The starting design is a 67-residue minibinder of two helices joined by a loop. It lies against an HTH-type transcriptional regulator from Piscirickettsia salmonis, whose sequence here may be just one domain of the protein.

Target: MNVENTGIVTELMNNTLQKLLPKIPTSKSDITGHLSKNLKQLMLQADVDSSELSQHTNLTISTINRLRSGSSSVNPTVTTLIPIANYFGVSIESLI

Starting design: SPEARRARALATVLRLNEDSTQKIEDLIERRYREAGGDGFDAYSVLREALSILEDFDRAALRVLEAA

Predicted structure:
Amino acid sequence: MNVENTGIVTELMNNTLQKLLPKIPTSKSDITGHLSKNLKQLMLQADVDSSELSQHTNLTISTINRLRSGSSSVNPTVTTLIPIANYFGVSIESLI
Amino acid sequence: SPEARRARALATVLRLNEDSTQKIEDLIERRYREAGGDGFDAYSVLREALSILEDFDRAALRVLEAA
């Protein structure tokens, strides 16, 4: 996969989502709770810890741990969701 | 030329991005109209919006990889 091409598309997705998210006032607990549950399940099933996932997604271990705990005060971005979804081979919408 | 093919591919991707953005705006407006107030299901709308963005992701990458 071409890293430049992936980066361009991810940036465009992120710009679109950031522009439109204010029009979609979701409960933070709905999204962070579902993401926490799904991420824990995927990591358990794949037998990967936060350090290994961090290496493959370029997310910090702190970020991964916050997502697992469900304690984030903001909705995750496409920049956070895409690499996780790609690593596990699932859709972004299935994570939330 | 390779440069010209890439420029056309990028223009196509920008159009696809605008189409996806419009689809999501239309989705939001329609769902607000249908809800008539407190019935707006923002979680479901967000999931549909992410599905539209994932469709954009696949289509855009196909265009760029083919160029």

The binder's first helix follows the target from Glu4 to Ile24, with salt bridges from binder Arg6 to target Glu4 and from binder Glu25 to target Lys23. The second helix covers a largely hydrophobic surface that includes the target's Val9, Met13, Leu17, Ile31, Ile92 and Ile96. All structures and binding outcomes here come from computational prediction, and none has been measured in an assay. Residues belong to the binder unless marked as the target's.

## Design 1

Asn17 touches target Leu12 and hydrogen-bonds to target Thr16, Leu50 rests against the target's Leu17, Ile92 and Ile96, and Glu65 grazes the target's Asn2 and Asn5. What does Asn17→His + Leu50→Phe + Glu65→Asp do?

The modelled interface holds level, so the starting design stays. Phe50 additionally reaches the target's Val78 and Leu81, His17 keeps its predecessor's partners, and Asp65 hydrogen-bonds to target Asn5. Leu46 loses target Ile96, which may offset any gain.

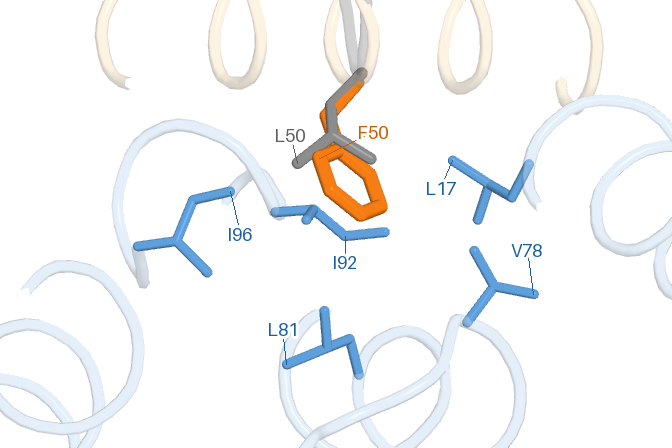
Leu50→Phe, with the old side chain gray, the new one orange, and target Leu17, Val78, Leu81, Ile92 and Ile96 blue. Throughout, dashed lines are the polar contacts of just the one model drawn; the text counts only contacts that most of the models share.

## Design 2

Phe40 brushes the target's Lys23 and Pro25, Ala49 skims target Ile24, and Glu54 meets the target's Ser91 and Ile92, hydrogen-bonding to the latter's backbone. How does Phe40→Asp + Ala49→Arg + Glu54→Tyr fare?

It underperforms badly in silico, and the binder cannot be placed reliably. Two new charges near nonpolar target residues might be responsible, but no substitution can be singled out.

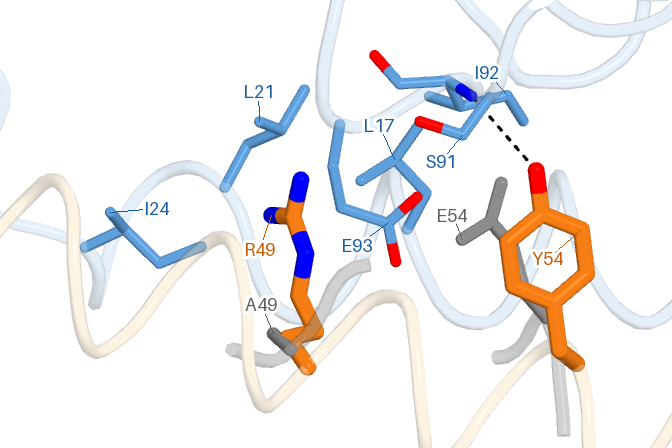
Glu54→Tyr and Ala49→Arg, with target Leu17, Leu21, Ile24, Ser91, Ile92 and Glu93.

## Design 3

Leu53 nestles against the target's Met13, Thr16 and Leu17. What follows from Leu53→Phe?

The modelled interface deteriorates sharply, leaving no trustworthy binding arrangement. A rigid aromatic ring is probably too bulky for this spot against the target's helix.

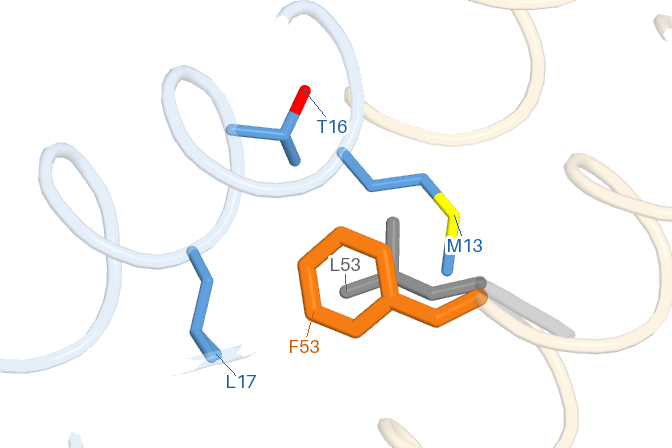
Leu53→Phe laid onto the earlier pose, with target Met13, Thr16 and Leu17.

## Design 4

Arg47 leans on Ile96, the last residue of the target sequence. Does Arg47→Lys matter?

In silico it makes little difference, and it is not adopted. Lysine touches the same residue, presumably because it also offers a long, positively charged chain.

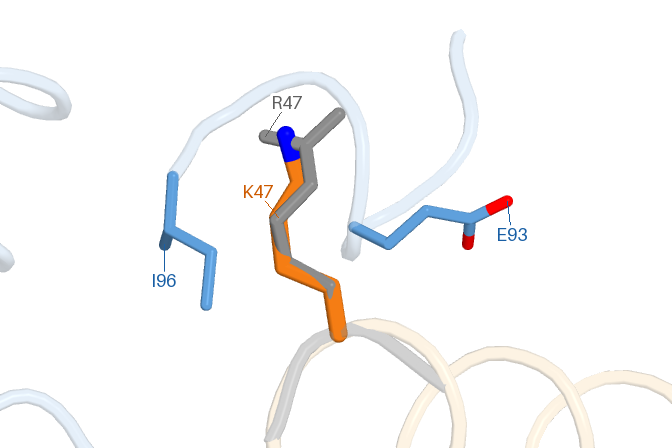
Arg47→Lys, with target Glu93 and Ile96.

## Design 5

Ala42 sits against the target's Ile24, Pro25 and Thr26, while Arg47 touches target Ile96 and Glu65 grazes target Asn2 and Asn5. What comes of Ala42→Gly + Arg47→Lys + Glu65→Asp?

This design outperforms the start in silico, and all three substitutions carry forward. Gly42 has only faint contacts, Phe40 settles onto target Pro25, Lys47 keeps target Ile96, and Asp65 hydrogen-bonds to target Asn5. Removing a methyl group may let the neighboring loop fit closer, though only Lys47 has been tested alone.

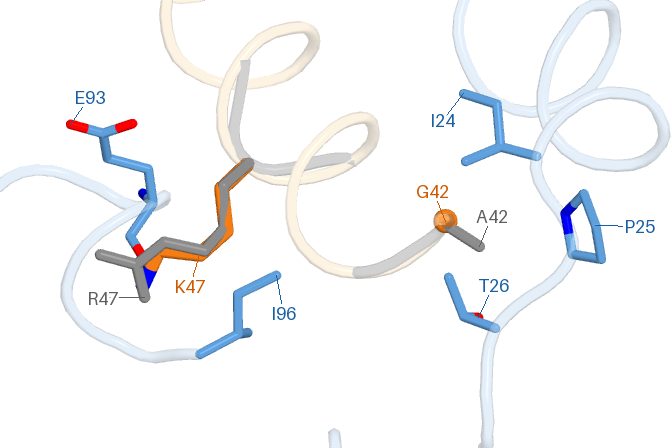
Ala42→Gly and Arg47→Lys, with target Ile24, Pro25, Thr26, Glu93 and Ile96.

## Design 6

Gly39, in the loop, has no lasting contact with the target. What is the effect of Gly39→Asp?

It ties in silico with the best design so far, which stays. Asp39 also remains clear of the target, and a new salt bridge from Lys47 to target Glu93 brings no net gain.

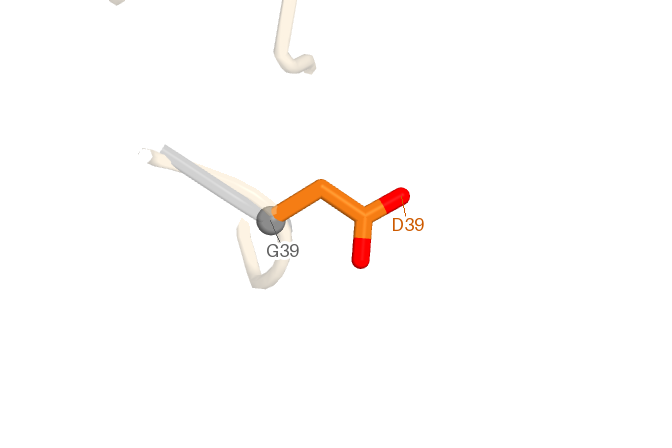
Gly39→Asp, with no target residue near enough to draw.

## Design 7

Thr21 hydrogen-bonds to target Thr16, Ile28 lies against the target's Lys23 and Ile24, and Glu54 bonds to the backbone of target Ile92. Where does Thr21→Tyr + Ile28→Asp + Glu54→Lys lead?

The modelled interface deteriorates greatly. Tyr21 spreads across the target's Thr16, Lys19 and Leu20 and bonds to target Lys23, but Asp28 is only loosely engaged and Lys54 has no stable partner. The lost hydrophobic packing and original hydrogen bonds may outweigh what tyrosine adds.

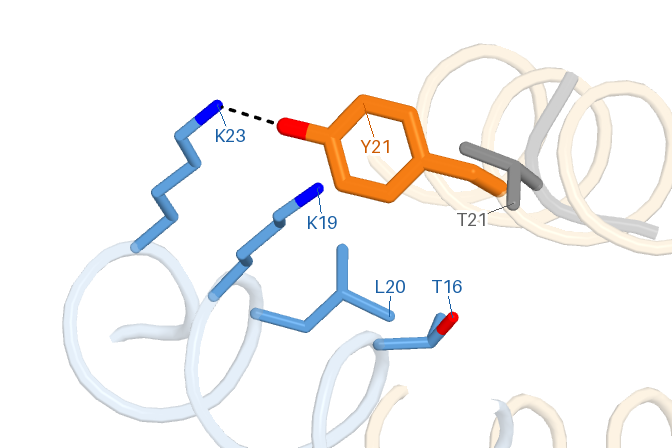
Thr21→Tyr, with target Thr16, Lys19, Leu20 and Lys23.

## Design 8

Glu54 touches the target's Ser91 and Ile92. What does Glu54→Lys do by itself?

It underperforms in silico, though less severely than the previous trio. Lys54 keeps target Ser91 and forms a salt bridge with target Glu93, but gives up target Ile92 and the backbone hydrogen bond. The new charge pair apparently cannot make up for them.

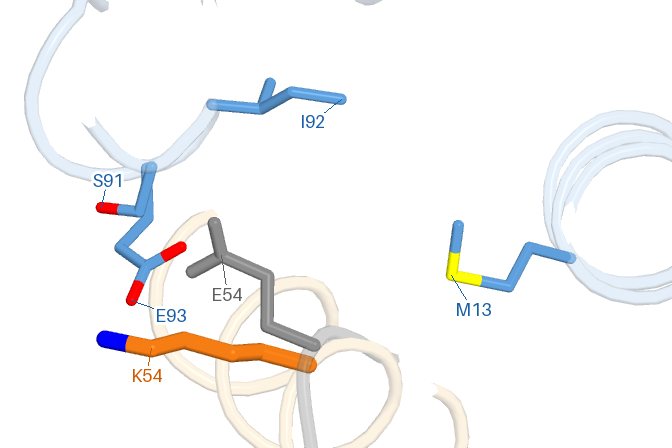
Glu54→Lys, with target Met13, Ser91, Ile92 and Glu93.

## Design 9

Asp57 lies against the target's Val9 and Met13. How does Asp57→Arg compare?

The modelled interface improves, making this the best design so far. Arg57 keeps both contacts and extends to target Ile82, while Leu50 touches target Leu17. Arginine's long stem and distant charge probably suit this greasy patch better than a short carboxylate.

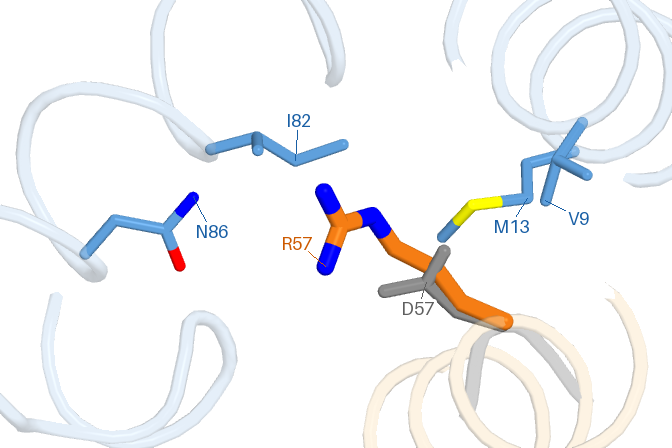
Asp57→Arg, with target Val9, Met13, Ile82 and Asn86.

## Design 10

Asn17 contacts target Leu12 and hydrogen-bonds to target Thr16. What happens with Asn17→Ile?

The modelled interface is essentially unchanged, and asparagine stays. Ile17 touches both residues without the hydrogen bond, suggesting that nonpolar contact can stand in for it.

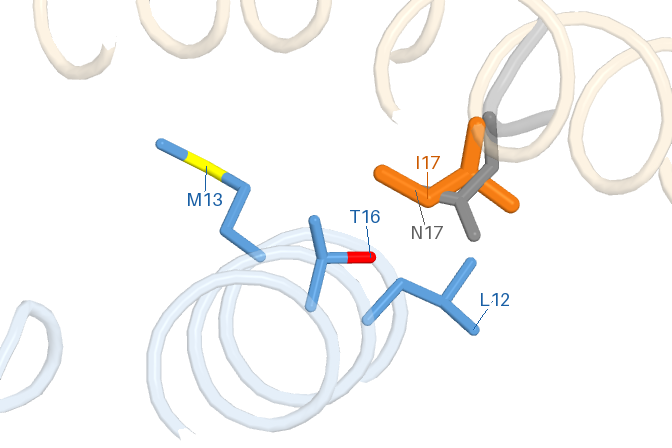
Asn17→Ile, with target Leu12, Met13 and Thr16.

## Design 11

Ile24 meets target Leu20, Ile28 meets the target's Lys23 and Ile24, and Val45 also rests on target Ile24. What results from Ile24→Val + Ile28→Gln + Val45→Ile?

The design underperforms by a wide margin in silico. Val24 keeps its partner and Gln28 bonds to the backbone of target Lys23, but Tyr32 loses its own bond there. Neither Gln28 nor Ile45 sits firmly against target Ile24, so a loosened hydrophobic cluster is a plausible cause.

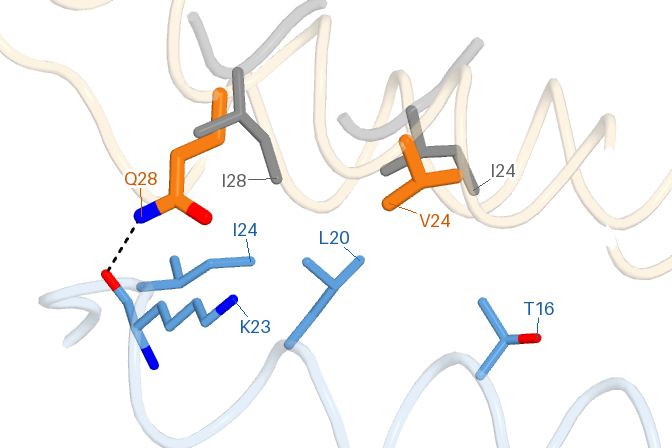
Ile28→Gln and Ile24→Val, with target Thr16, Leu20, Lys23 and Ile24.

## Design 12

Ala11, in the first helix, makes no consistent target contact. Does Ala11→Ser change anything?

The result is a draw in silico, and alanine remains. Ser11 likewise stays off the interface, and new hydrogen bonds from Lys47 to the backbone of target Glu93 and Ile96 yield no advantage.

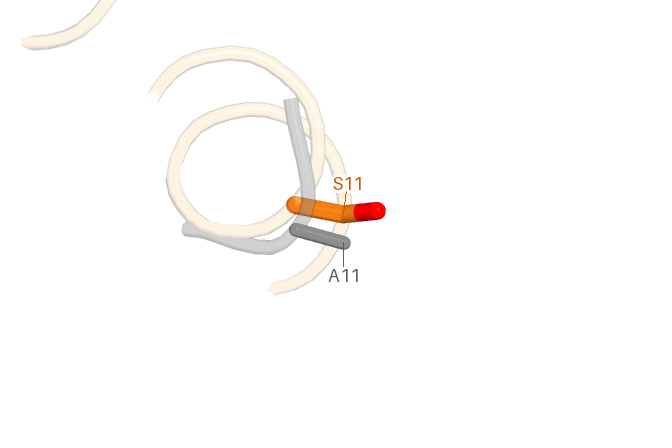
Ala11→Ser, with no target residue in drawing range.

## Design 13

Tyr43 touches the target's His34 and Ile96, hydrogen-bonding to the histidine and to the isoleucine's backbone. How does Tyr43→Arg turn out?

It outperforms the best design so far in silico and replaces it. Arg43 keeps the backbone bond and lies against the target's Ile31 and His34, while Lys47 bonds to the backbone of target Glu93. A flexible, positive side chain may better suit the target's chain end. Arg57 loses target Ile82, so that contact seems dispensable.

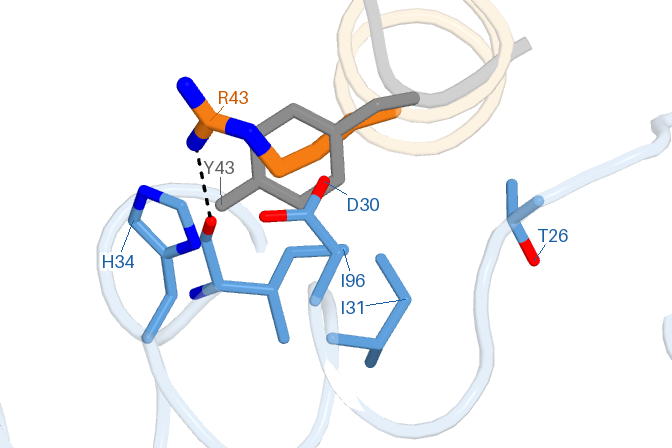
Tyr43→Arg, with target Thr26, Asp30, Ile31, His34 and Ile96.

## Design 14

Leu53 still contacts the target's Met13, Thr16 and Leu17. What about Leu53→Met?

The modelled interface holds steady, and leucine is retained. Met53 keeps all these partners, probably because its flexible chain adapts to a space that phenylalanine's ring cannot fit.

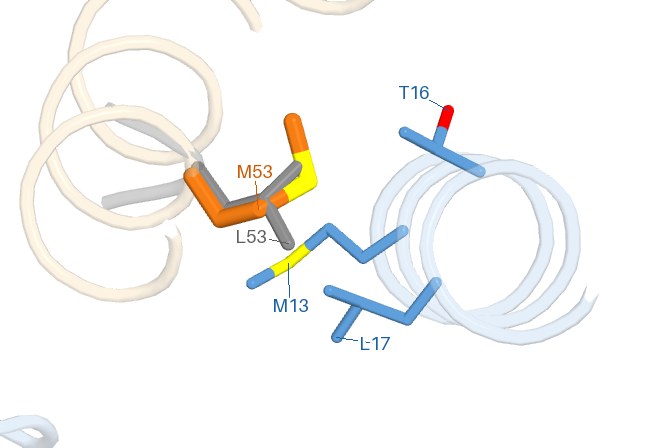
Leu53→Met, with target Met13, Thr16 and Leu17.

## Design 15

Arg43 touches the target's Ile31 and His34 and bonds to the backbone of target Ile96. Leu46 meets target Ile31 and Ile96, and Arg57 covers target Val9 and Met13. What does Arg43→Lys + Leu46→Val + Arg57→Leu bring?

The modelled interface deteriorates markedly. Lys43 keeps the backbone bond and Leu57 reaches target Ile82, but neither Lys43 nor Val46 touches target Ile31. Uncovering that residue may be costly, as may Glu54 drawing near the like-charged target Glu93.

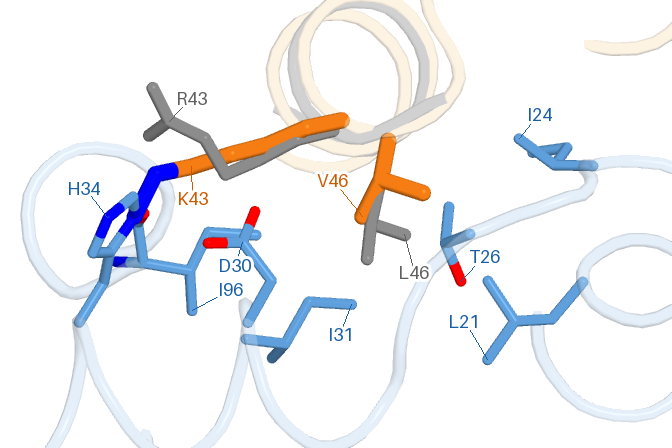
Arg43→Lys and Leu46→Val, with target Leu21, Ile24, Thr26, Asp30, Ile31, His34 and Ile96.

## Design 16

Glu25 touches target Leu20 and forms a salt bridge with target Lys23. What is the outcome of Glu25→Asp?

The two are comparable in silico, so glutamate stays. The shorter Asp25 keeps the salt bridge but misses target Leu20, suggesting that the latter contact matters little.

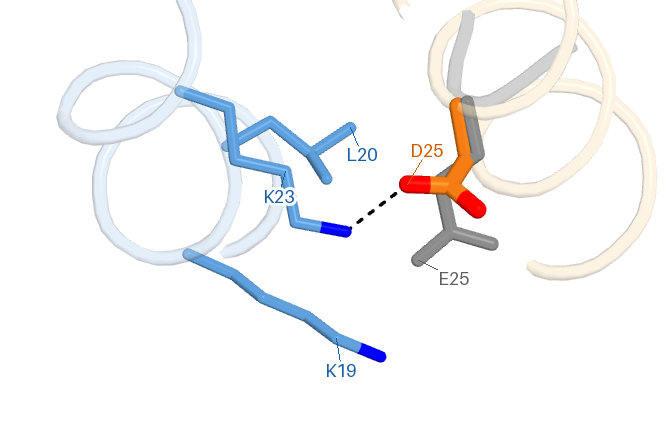
Glu25→Asp, with target Lys19, Leu20 and Lys23.

## Design 17

Val13 skims target Leu12, Arg57 lies on target Val9 and Met13, and Leu61 meets target Asn5 and Val9. How does Val13→Pro + Arg57→Lys + Leu61→Met perform?

It underperforms heavily in silico, and the binder shifts position. The new residues keep similar partners, but Arg6 and Thr21 lose their hydrogen bonds to target Asn5 and Thr16, respectively. Proline may distort the first helix, although its effect is not isolated.

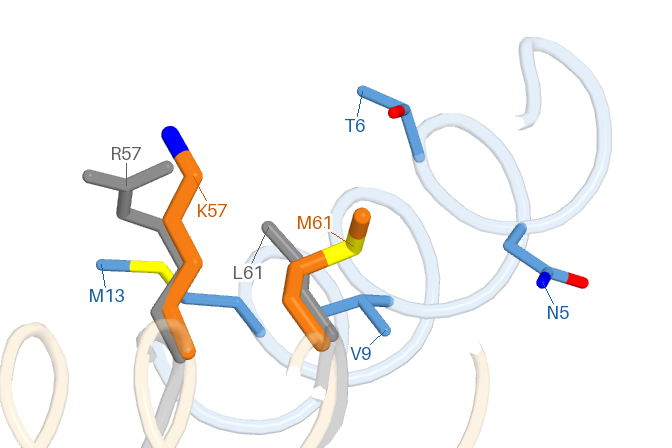
Leu61→Met and Arg57→Lys, with the old binder laid onto the new pose beside target Asn5, Thr6, Val9 and Met13.

## Design 18

Arg6 pairs with target Glu4 and bonds to target Asn5, Tyr32 bonds to the backbone of target Lys23, and Arg43 engages target Ile31, His34 and Ile96. What follows from Arg6→Trp + Tyr32→Asp + Arg43→Tyr?

The modelled interface deteriorates steeply. Trp6 touches target Asn5 and Ile8 without the polar links, Asp32 falls out of contact, and Tyr43 resumes its earlier contacts. Undoing a favorable substitution probably compounds the loss of anchors at both ends of the first helix.

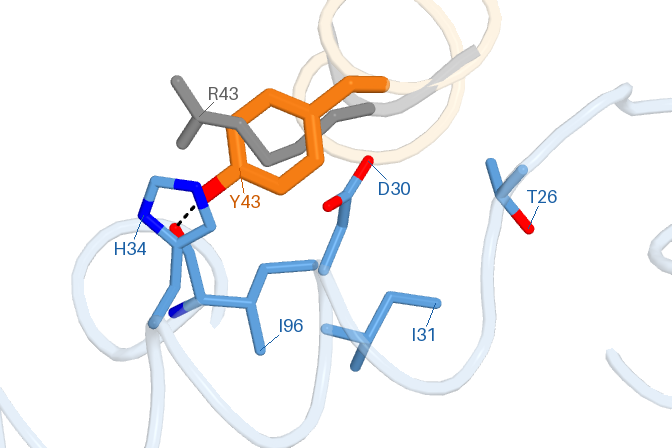
Arg43→Tyr, with target Thr26, Asp30, Ile31, His34 and Ile96.

## Design 19

Leu10 now only grazes target Ile8. What does Leu10→Tyr do?

The modelled interface is about the same, and leucine stays. Tyr10 makes fuller contact with target Ile8, but this spot seems to contribute little.

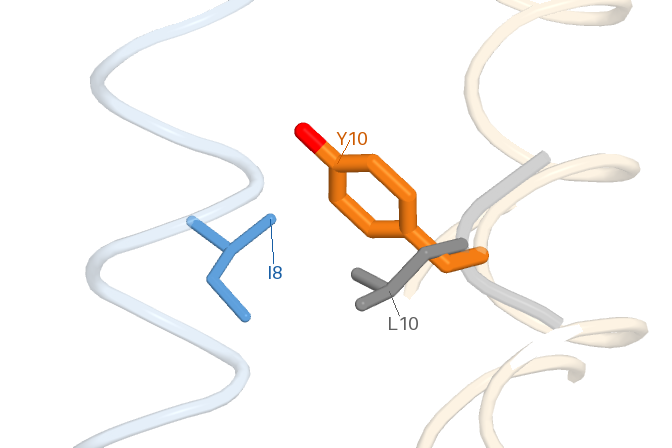
Leu10→Tyr, with target Ile8.

## What the target wants

The best design overall is design 13, carrying Ala42→Gly + Tyr43→Arg + Arg47→Lys + Asp57→Arg + Glu65→Asp. It far outperforms the start in silico, and its interface is predicted with confidence.

Final design: SPEARRARALATVLRLNEDSTQKIEDLIERRYREAGGDGFDGRSVLKEALSILEDFRRAALRVLDAA

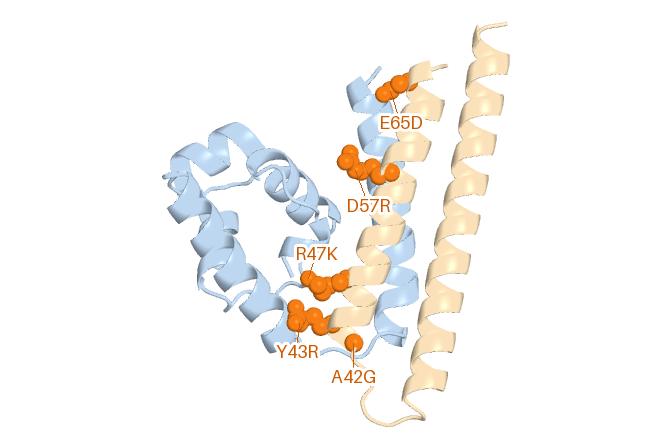
The final complex, with the target pale blue, the binder pale orange and the substituted side chains as orange spheres.

The predictions favor a hydrophobic core on the second helix, with Leu46 and Leu50 against the target's Ile31, Ile92 and Ile96, and Phe56, Ala60 and Leu61 along the target's Val9, Leu12 and Met13. Position 53 takes leucine or methionine. Around this core, arginine is preferred to tyrosine at 43 and to aspartate at 57, and glutamate to lysine at 54. Either arginine or lysine serves at 47, while Gly42 and Asp65 are favored only as part of a combination.

On the first helix, the predictions support keeping the polar anchors Arg6, Thr21 and Tyr32 and a hydrophobic Ile28 near target Ile24, though each is only altered alongside other residues. Positions 10, 11, 17 and 25, and 39 in the loop, tolerate the substitutions tried.

The clearest things to avoid are phenylalanine at 53 and lysine at 54. Combinations that put proline in the first helix or uncover the target's Ile24 or Ile31 also fare poorly, and an added contact or salt bridge does not by itself mean stronger predicted binding.